# Side-chain preferences of a nanobody against a YCII-related domain-containing protein

The binder, a nanobody, covers a surface of a YCII-related domain-containing protein where a helical stretch lies beside a β-strand. Small and aliphatic side chains make up much of this patch, with charged residues among them.

Target sequence: MFIVTVTYTAPLEDVEPLRPAHGDWLKQQIARRTLLVAGRQKALTGGVYLAPQMPVEDLGRLLATDPYVVGGVADHTVTEFTPHLVVPGLEALTVYE

Starting binder sequence: DVQLVESGGGLVQPGGSLRLSCAASGFDFGIFVMSWFRQAPGKEREFIGAIRGHRGRTYYAVSEKGRFTISRDNSKNTLYLQMNSLRPEDTAVYYCAALLFNTISEDEEDYNYWGQGTLVTVSS

Folding the sequences together gives this model.
């Protein structure tokens, strides 16, 4: 799985015009299950996505379509991890070893 | 298969100019961060600068003195390094690298793909 940290690289005034397109993009990814969770950082410095397991190149292509990246107002930092322990009901997230 | 192939290296006199190219294939060149690194004899590889796929914004190492310009031509899948006012201390193997996520990193360990390098020699 992947944790995607979104960091704004522009003032909020430049981010705000892109929020509608970014919101629509997020809804599409949630509907397609290419993102599982998306949220805003409380410090208003960016956001966080949780992505399911996929080829890293596929994640790269997906994230390159983020309106914040296309509009040049945010960067993505990515951490890959293996979910070994999950709550009951999320066992499908575990990766066979 | 992903390939990055640097070219345009060679021997140049101090004060001269040289343009390096990095030809890319096997990945979505136009959407990823491309960077230049160099490694002088007996030294660690050092970051020169990067250019984003979207909007083409550049970032240079703090130590960069403005003699180098990074550009890209996404229609030709080619990254460029224009080097001006070359000095003997610029003698190094120059590498291009690709990062699959939209972020700037000076850490070579973050990069997904590397070229084989091209040698630049600046004779004193």
């Amino acid at each position: 799985m992947f944790i995607v940290t979104v960091t704004y690289t522009a003032p909020l005034e430049d981010v705000e015009p892109l929020r509608p397109a970014h919101g629509d993009w997020l809804k599409q990814q949630i509907a397609r299950r290419t993102l599982l969770v998306a949220g805003r950082q409380k410090a208003l410095t960016g956001g966080v996505y949780l992505a399911p397991q996929m080829p890293v190149e596929d994640l790269g292509r997906l994230l390159a379509t983020d309106p914040y990246v296309v509009g040049g107002v945010a960067d993505h930092t990515v951490t890959e991890f293996t979910p070994h322990l999950v709550v009951p009901g999320l066992e499908a997230l575990t990766v066979y070893e | 298969d992903v390939q990055l192939v640097e070219s345009g290296g060679g021997l140049v006199q101090p004060g001269g100019s040289l343009r390096l190219s990095c030809a890319a294939s096997g990945f979505d060149f136009g959407i990823f961060v491309m960077s230049w690194f160099r490694q002088a004899p007996g030294k660690e590889r050092e970051f020169i600068g990067a250019i984003r796929g979207h909007r083409g914004r550049t970032y240079y190492a703090v130590s960069e003195k403005g003699r180098f310009t990074i550009s890209r031509d996404n229609s030709k899948n080619t990254l460029y390094l224009q080097m001006n006012s070359l000095r003997p201390e610029d003698t190094a193997v120059y590498y291009c690298a690709a990062l699959l996520f939209n972020t700037i990193s000076e850490d070579e360990e973050d990069y997904n793909y590397w070229g084989q390098g091209t040698l630049v020699t600046v004779s004193s």

Residues are numbered sequentially along each chain, not by an antibody convention. All structures and effects on binding are computed, and none has been tested experimentally. Each design is made from, and compared with, the best so far, called the working design.

## Loop contacts with the helices and strand

Design 1 carries Asn102His in CDR3. The asparagine rests against target Val69 and hydrogen-bonds to Asp75 and the Ala74 backbone, while its main chain pairs with that of target His76. Provided Asn102His is present, the binder's hold is predicted to loosen greatly. No reliable bound structure emerges, but a bulkier ring plausibly cannot reproduce the amide's bonding geometry.

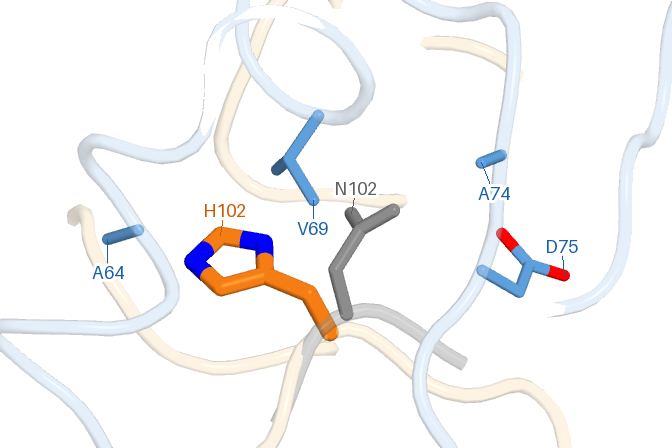
Asn102His, with the old side chain gray, the new one orange, and target Ala64, Val69, Ala74 and Asp75 blue. Only one of the repeated predictions is pictured each time, with dashes for its possible hydrogen bonds; the description keeps to bonds found in a majority of the models.

Design 2, Arg55Asn, replaces a CDR2 arginine lying against target Gly71. With it in place, the modeled binder appears to fall far short of the working design. Its placement is uncertain, and that modest contact does not explain so large an effect.

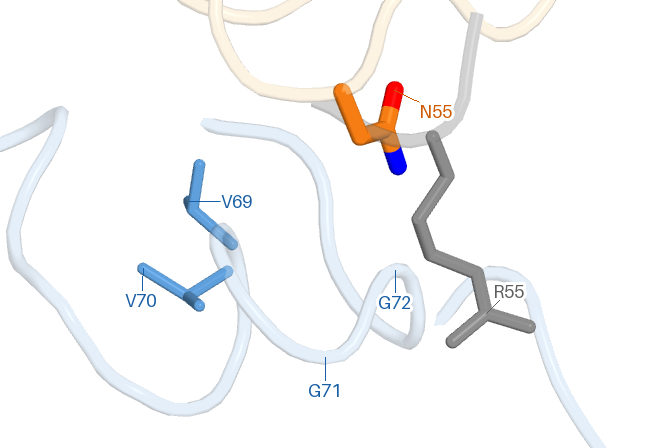
Arg55Asn with target Val69, Val70, Gly71 and Gly72.

Design 3, Leu100His, alters a CDR3 leucine touching target Val56 and Glu57. With histidine in place, predicted binding falls steeply. The complex is not reliably modeled, though a polar ring is probably a poor partner for the target's valine.

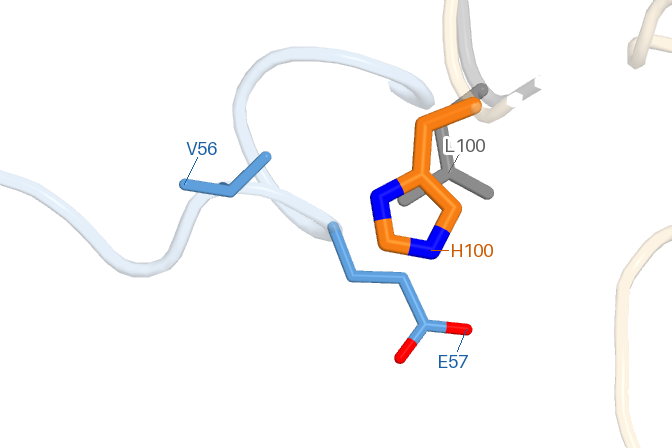
Leu100His with target Val56 and Glu57.

Design 4, Ile31Val, shortens a CDR1 side chain that meets target Arg61 and Ala64. Modeling suggests that the binder loses affinity. The valine's contacts are unresolved, but it may fill the space against the helix less completely.

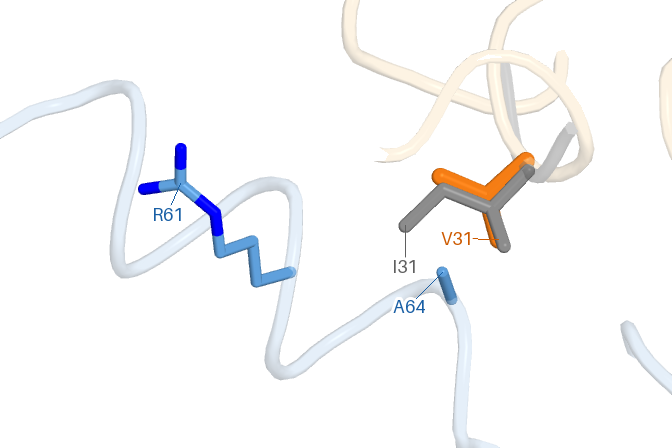
Ile31Val with target Arg61 and Ala64.

Design 5, Asn102Ser, changes the asparagine bonded to target Ala74, Asp75 and His76. Benchmarked against the working design, it ranks far lower for predicted binding. No dependable arrangement is found; serine may be too short to reach the amide's partners.

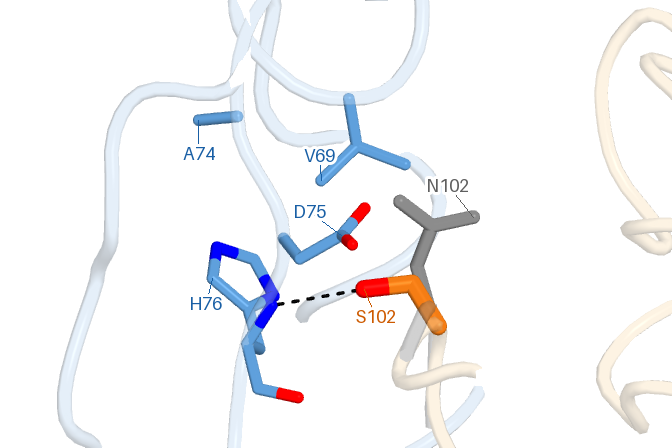
Asn102Ser with target Val69, Ala74, Asp75 and His76.

Design 6, Phe101Ile, replaces the CDR3 ring seated among target Val56, Leu59, Gly60, Leu63 and Val78. If the binder takes on this substitution, its engagement is expected to be severely impaired. The bound geometry is uncertain, but the smaller, branched isoleucine probably underfills this hydrophobic pocket.

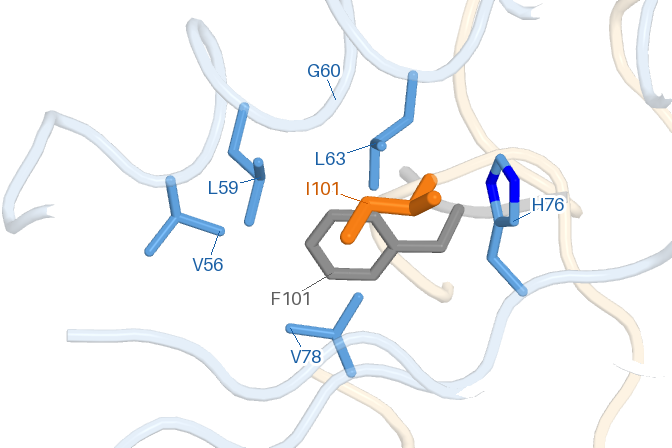
Phe101Ile with target Val56, Leu59, Gly60, Leu63, His76 and Val78.

## The strand around target Asp75 and the helix around Glu57

Design 7, Thr103Arg, changes a CDR3 threonine that only grazes target Asp75, His76 and Thr77. Provided arginine is present, the binder's hold is predicted to tighten, and this becomes the working design. Arg103 lies against all three residues, probably helped by its length and by a positive charge near the aspartate. Elsewhere, binder Ile31 trades target Ala64 for Gly60, and binder Arg57 hydrogen-bonds to the target's Gly72 backbone. Binder His54 loses its bond to the target's Ala64 backbone, and binder Arg55 leaves target Gly71.

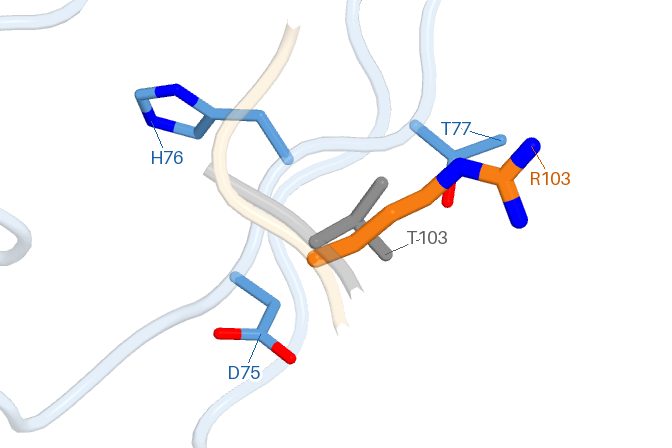
Thr103Arg with target Asp75, His76 and Thr77.

Design 8, Ile31Leu, moves the branch point of a side chain now touching target Gly60 and Arg61. With leucine in place, the modeled binder appears to underperform the working design by a wide margin. No trustworthy structure results, but since the residues are isomers, shape presumably matters beyond hydrophobicity.

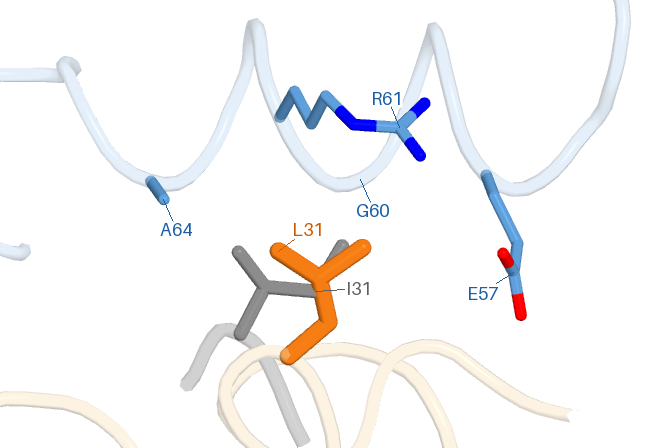
Ile31Leu with target Glu57, Gly60, Arg61 and Ala64.

Design 9, Phe32Tyr, adds a hydroxyl to a CDR1 ring now resting on target Glu57. With tyrosine in place, predicted binding rises, and the substitution is carried forward. Tyr32 keeps that contact and adds a hydrogen bond to the glutamate, the likely source of the gain.

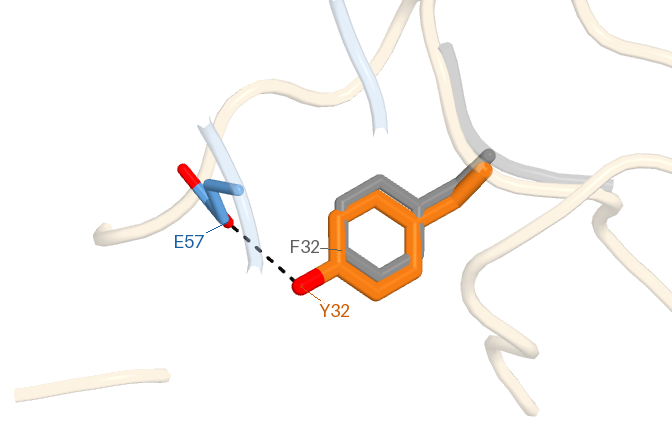
Phe32Tyr with target Glu57.

Design 10, Asp107Asn, neutralizes a CDR3 residue with no persistent target contact. Modeling suggests that the binder retains about the same affinity, and the working design stands. The asparagine also finds no steady partner, so this charge seems unimportant.

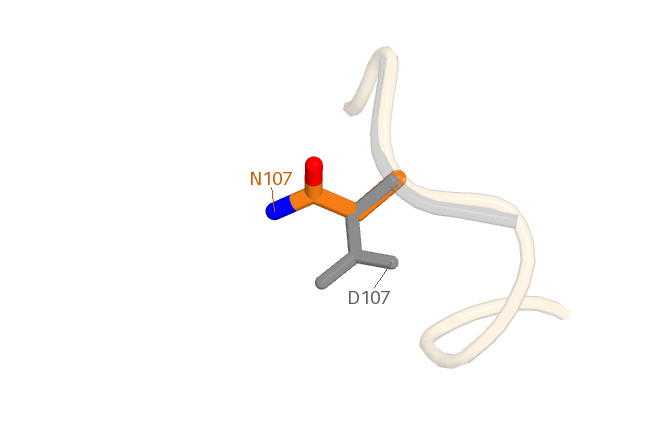
Asp107Asn, with no target residue near enough to draw.

Design 11, Arg103Lys, swaps the arginine lying along target Asp75, His76 and Thr77. Benchmarked against the working design, it ranks lower for predicted binding. Lysine merely brushes these residues, suggesting that positive charge cannot replace arginine's reach and broad guanidinium group.

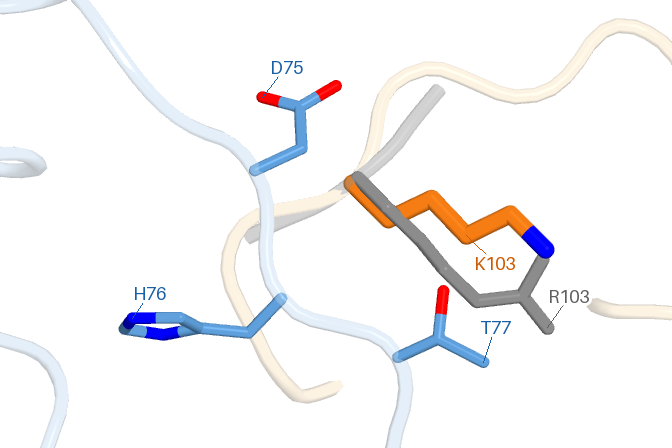
Arg103Lys with target Asp75, His76 and Thr77.

Design 12, Asn102Tyr, enlarges the residue that touches target Val69 and bonds to the strand. If the binder takes on tyrosine, its engagement is expected to suffer greatly. The ring contacts target Ala64 and Val69 and the main-chain bond to His76 survives, but the bonds to Ala74 and Asp75 disappear. Together with histidine and serine, this points to a specific need for the amide.

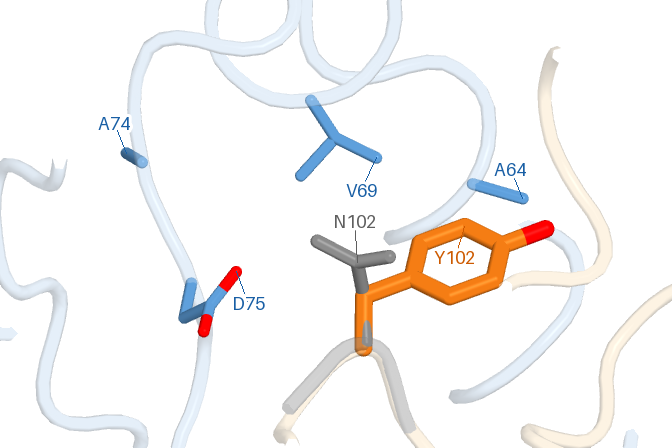
Asn102Tyr with target Ala64, Val69, Ala74 and Asp75.

Design 13, Arg103Asn, replaces the side chain spanning target Asp75 to Thr77. Provided asparagine is present, the binder's hold is predicted to loosen sharply. Asn103 touches only target His76, although binder His54 gains contact with target Val69. A short, neutral residue apparently covers too little of the strand.

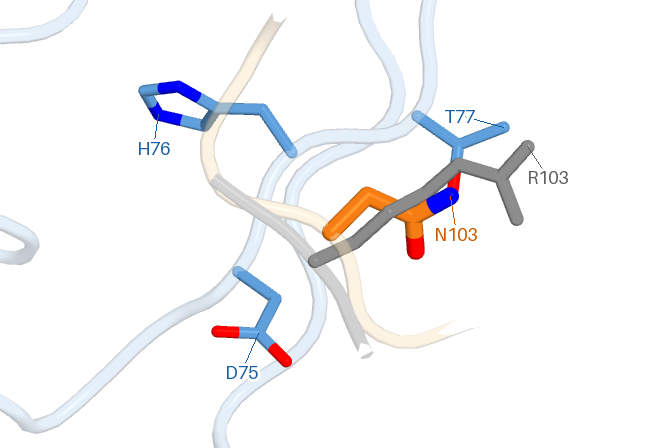
Arg103Asn with target Asp75, His76 and Thr77.

## CDR2 and the patch around target Val69

Design 14 combines Gly53Ile/Arg55Gly/Arg57Ser. Beforehand, Gly53 has no stable contact, Arg55 leans on target Val70 and hydrogen-bonds to its backbone, and Arg57 skims target Gly71 and Gly72. With all three in place, the modeled binder appears to outbind the working design, and replaces it.

Ile53 settles against target Ala64 and Val69, while Gly55 and Ser57 make no lasting contact. Binder His54 gains packing against the same pair and recovers its bond to the Ala64 backbone, whereas binder Arg103 leaves target Asp75. Better coverage of this nonpolar patch is a plausible cause, but no single substitution can be credited.

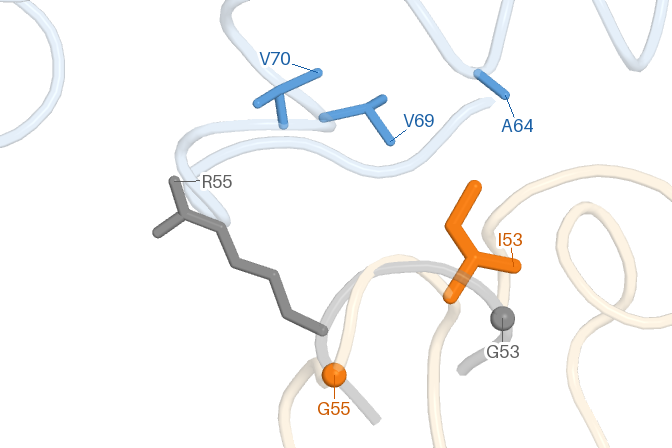
Gly53Ile/Arg55Gly with target Ala64, Val69 and Val70.

## CDR1 and the flanks of CDR3

Design 15, Tyr32Ile, replaces the ring that touches and hydrogen-bonds to target Glu57. With isoleucine in place, predicted binding falls steeply. Ile32 has no steady partner, and the salt bridge from binder Asp28 to target Arg61 is lost. Binder Ile31 and His54 lose packing against target Gly60 and Ala64, respectively, although Arg103 regains the strand. The ring may help seat CDR1 on the helix.

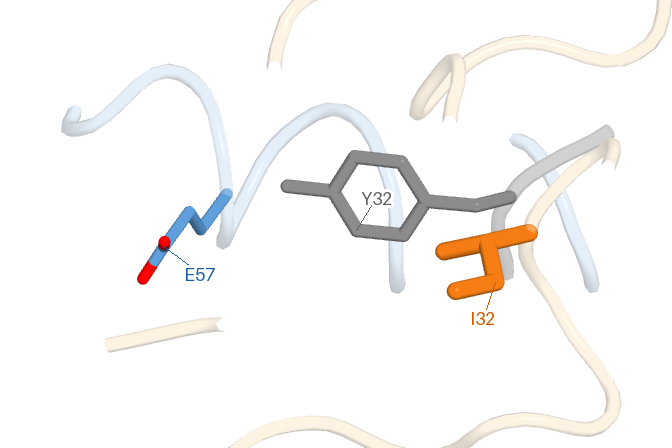
Tyr32Ile with target Glu57.

Design 16, Ile31Tyr, changes a residue now nestled against target Glu57, Gly60, Arg61 and Ala64. Modeling suggests that the binder loses affinity. Tyrosine keeps only the last two contacts, although binder Leu100 gains target Gly60 and binder Arg103 gains target His76 and Thr77. Like valine and leucine, it seems to fit the helix less well than isoleucine.

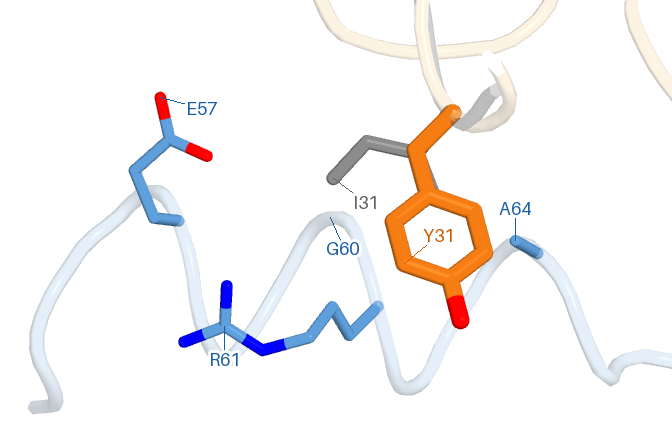
Ile31Tyr with target Glu57, Gly60, Arg61 and Ala64.

Design 17, Leu100Tyr, replaces the leucine resting on target Val56. Benchmarked against the working design, it ranks far lower for predicted binding. Tyrosine still touches that valine, and binder Arg103 gains target His76 and Thr77, so the contacts leave the drop unexplained.

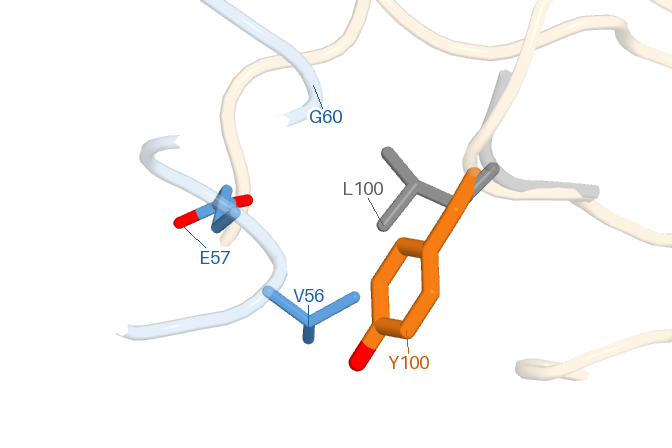
Leu100Tyr with target Val56, Glu57 and Gly60.

Design 18 applies Asp107Asn to the current working design, whose aspartate still lacks a stable target contact. If the binder takes it on, engagement is expected to be roughly preserved. Asn107 likewise has no lasting contact and is not carried forward.

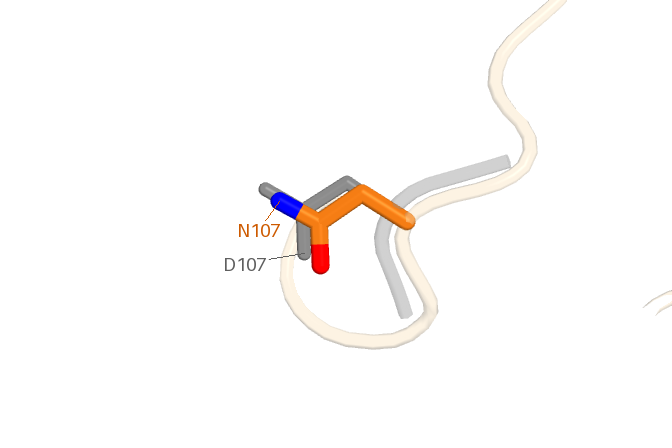
Asp107Asn, with no target residue close enough to show.

## The whole interface

Design 14 ranks best overall and is predicted to bind far better than the start. It carries Phe32Tyr/Gly53Ile/Arg55Gly/Arg57Ser/Thr103Arg.

Final binder sequence: DVQLVESGGGLVQPGGSLRLSCAASGFDFGIYVMSWFRQAPGKEREFIGAIRIHGGSTYYAVSEKGRFTISRDNSKNTLYLQMNSLRPEDTAVYYCAALLFNRISEDEEDYNYWGQGTLVTVSS

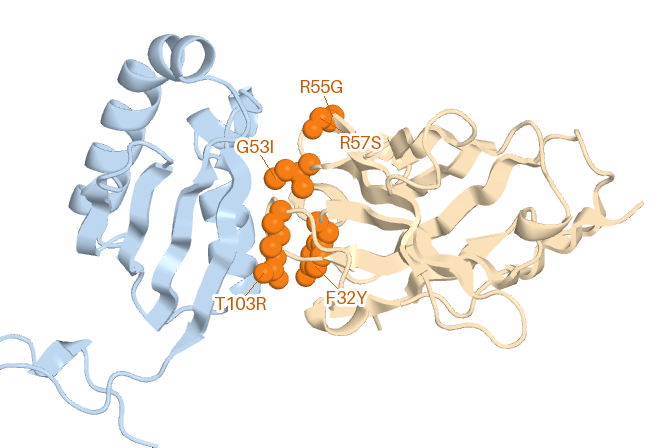
The final complex, with the target pale blue, the binder pale orange, and side chains that differ from the start as orange spheres.

The predictions favor a CDR3 with aliphatic Leu100 against target Val56, aromatic Phe101 in the hydrophobic pocket, and the Asn102 amide bonded to the strand. Arginine is preferred at binder position 103, although its strand contacts are not steady in the final model. In CDR1 they favor Ile31 against the helix and Tyr32 bonded to target Glu57. In CDR2 they favor Ile53, Gly55 and Ser57 as a set, with Ile53 and His54 covering target Ala64 and Val69. Salt bridges from binder Asp28 and Arg52 to target Arg61 and Asp75, respectively, complete the modeled interface, though no design varies them.

The predictions disfavor histidine or tyrosine at binder position 100, isoleucine in place of the rings at 32 and 101, and shorter residues at 103. They also disfavor every replacement tried at 31 and 102, even conservative ones, and are indifferent between aspartate and asparagine at 107.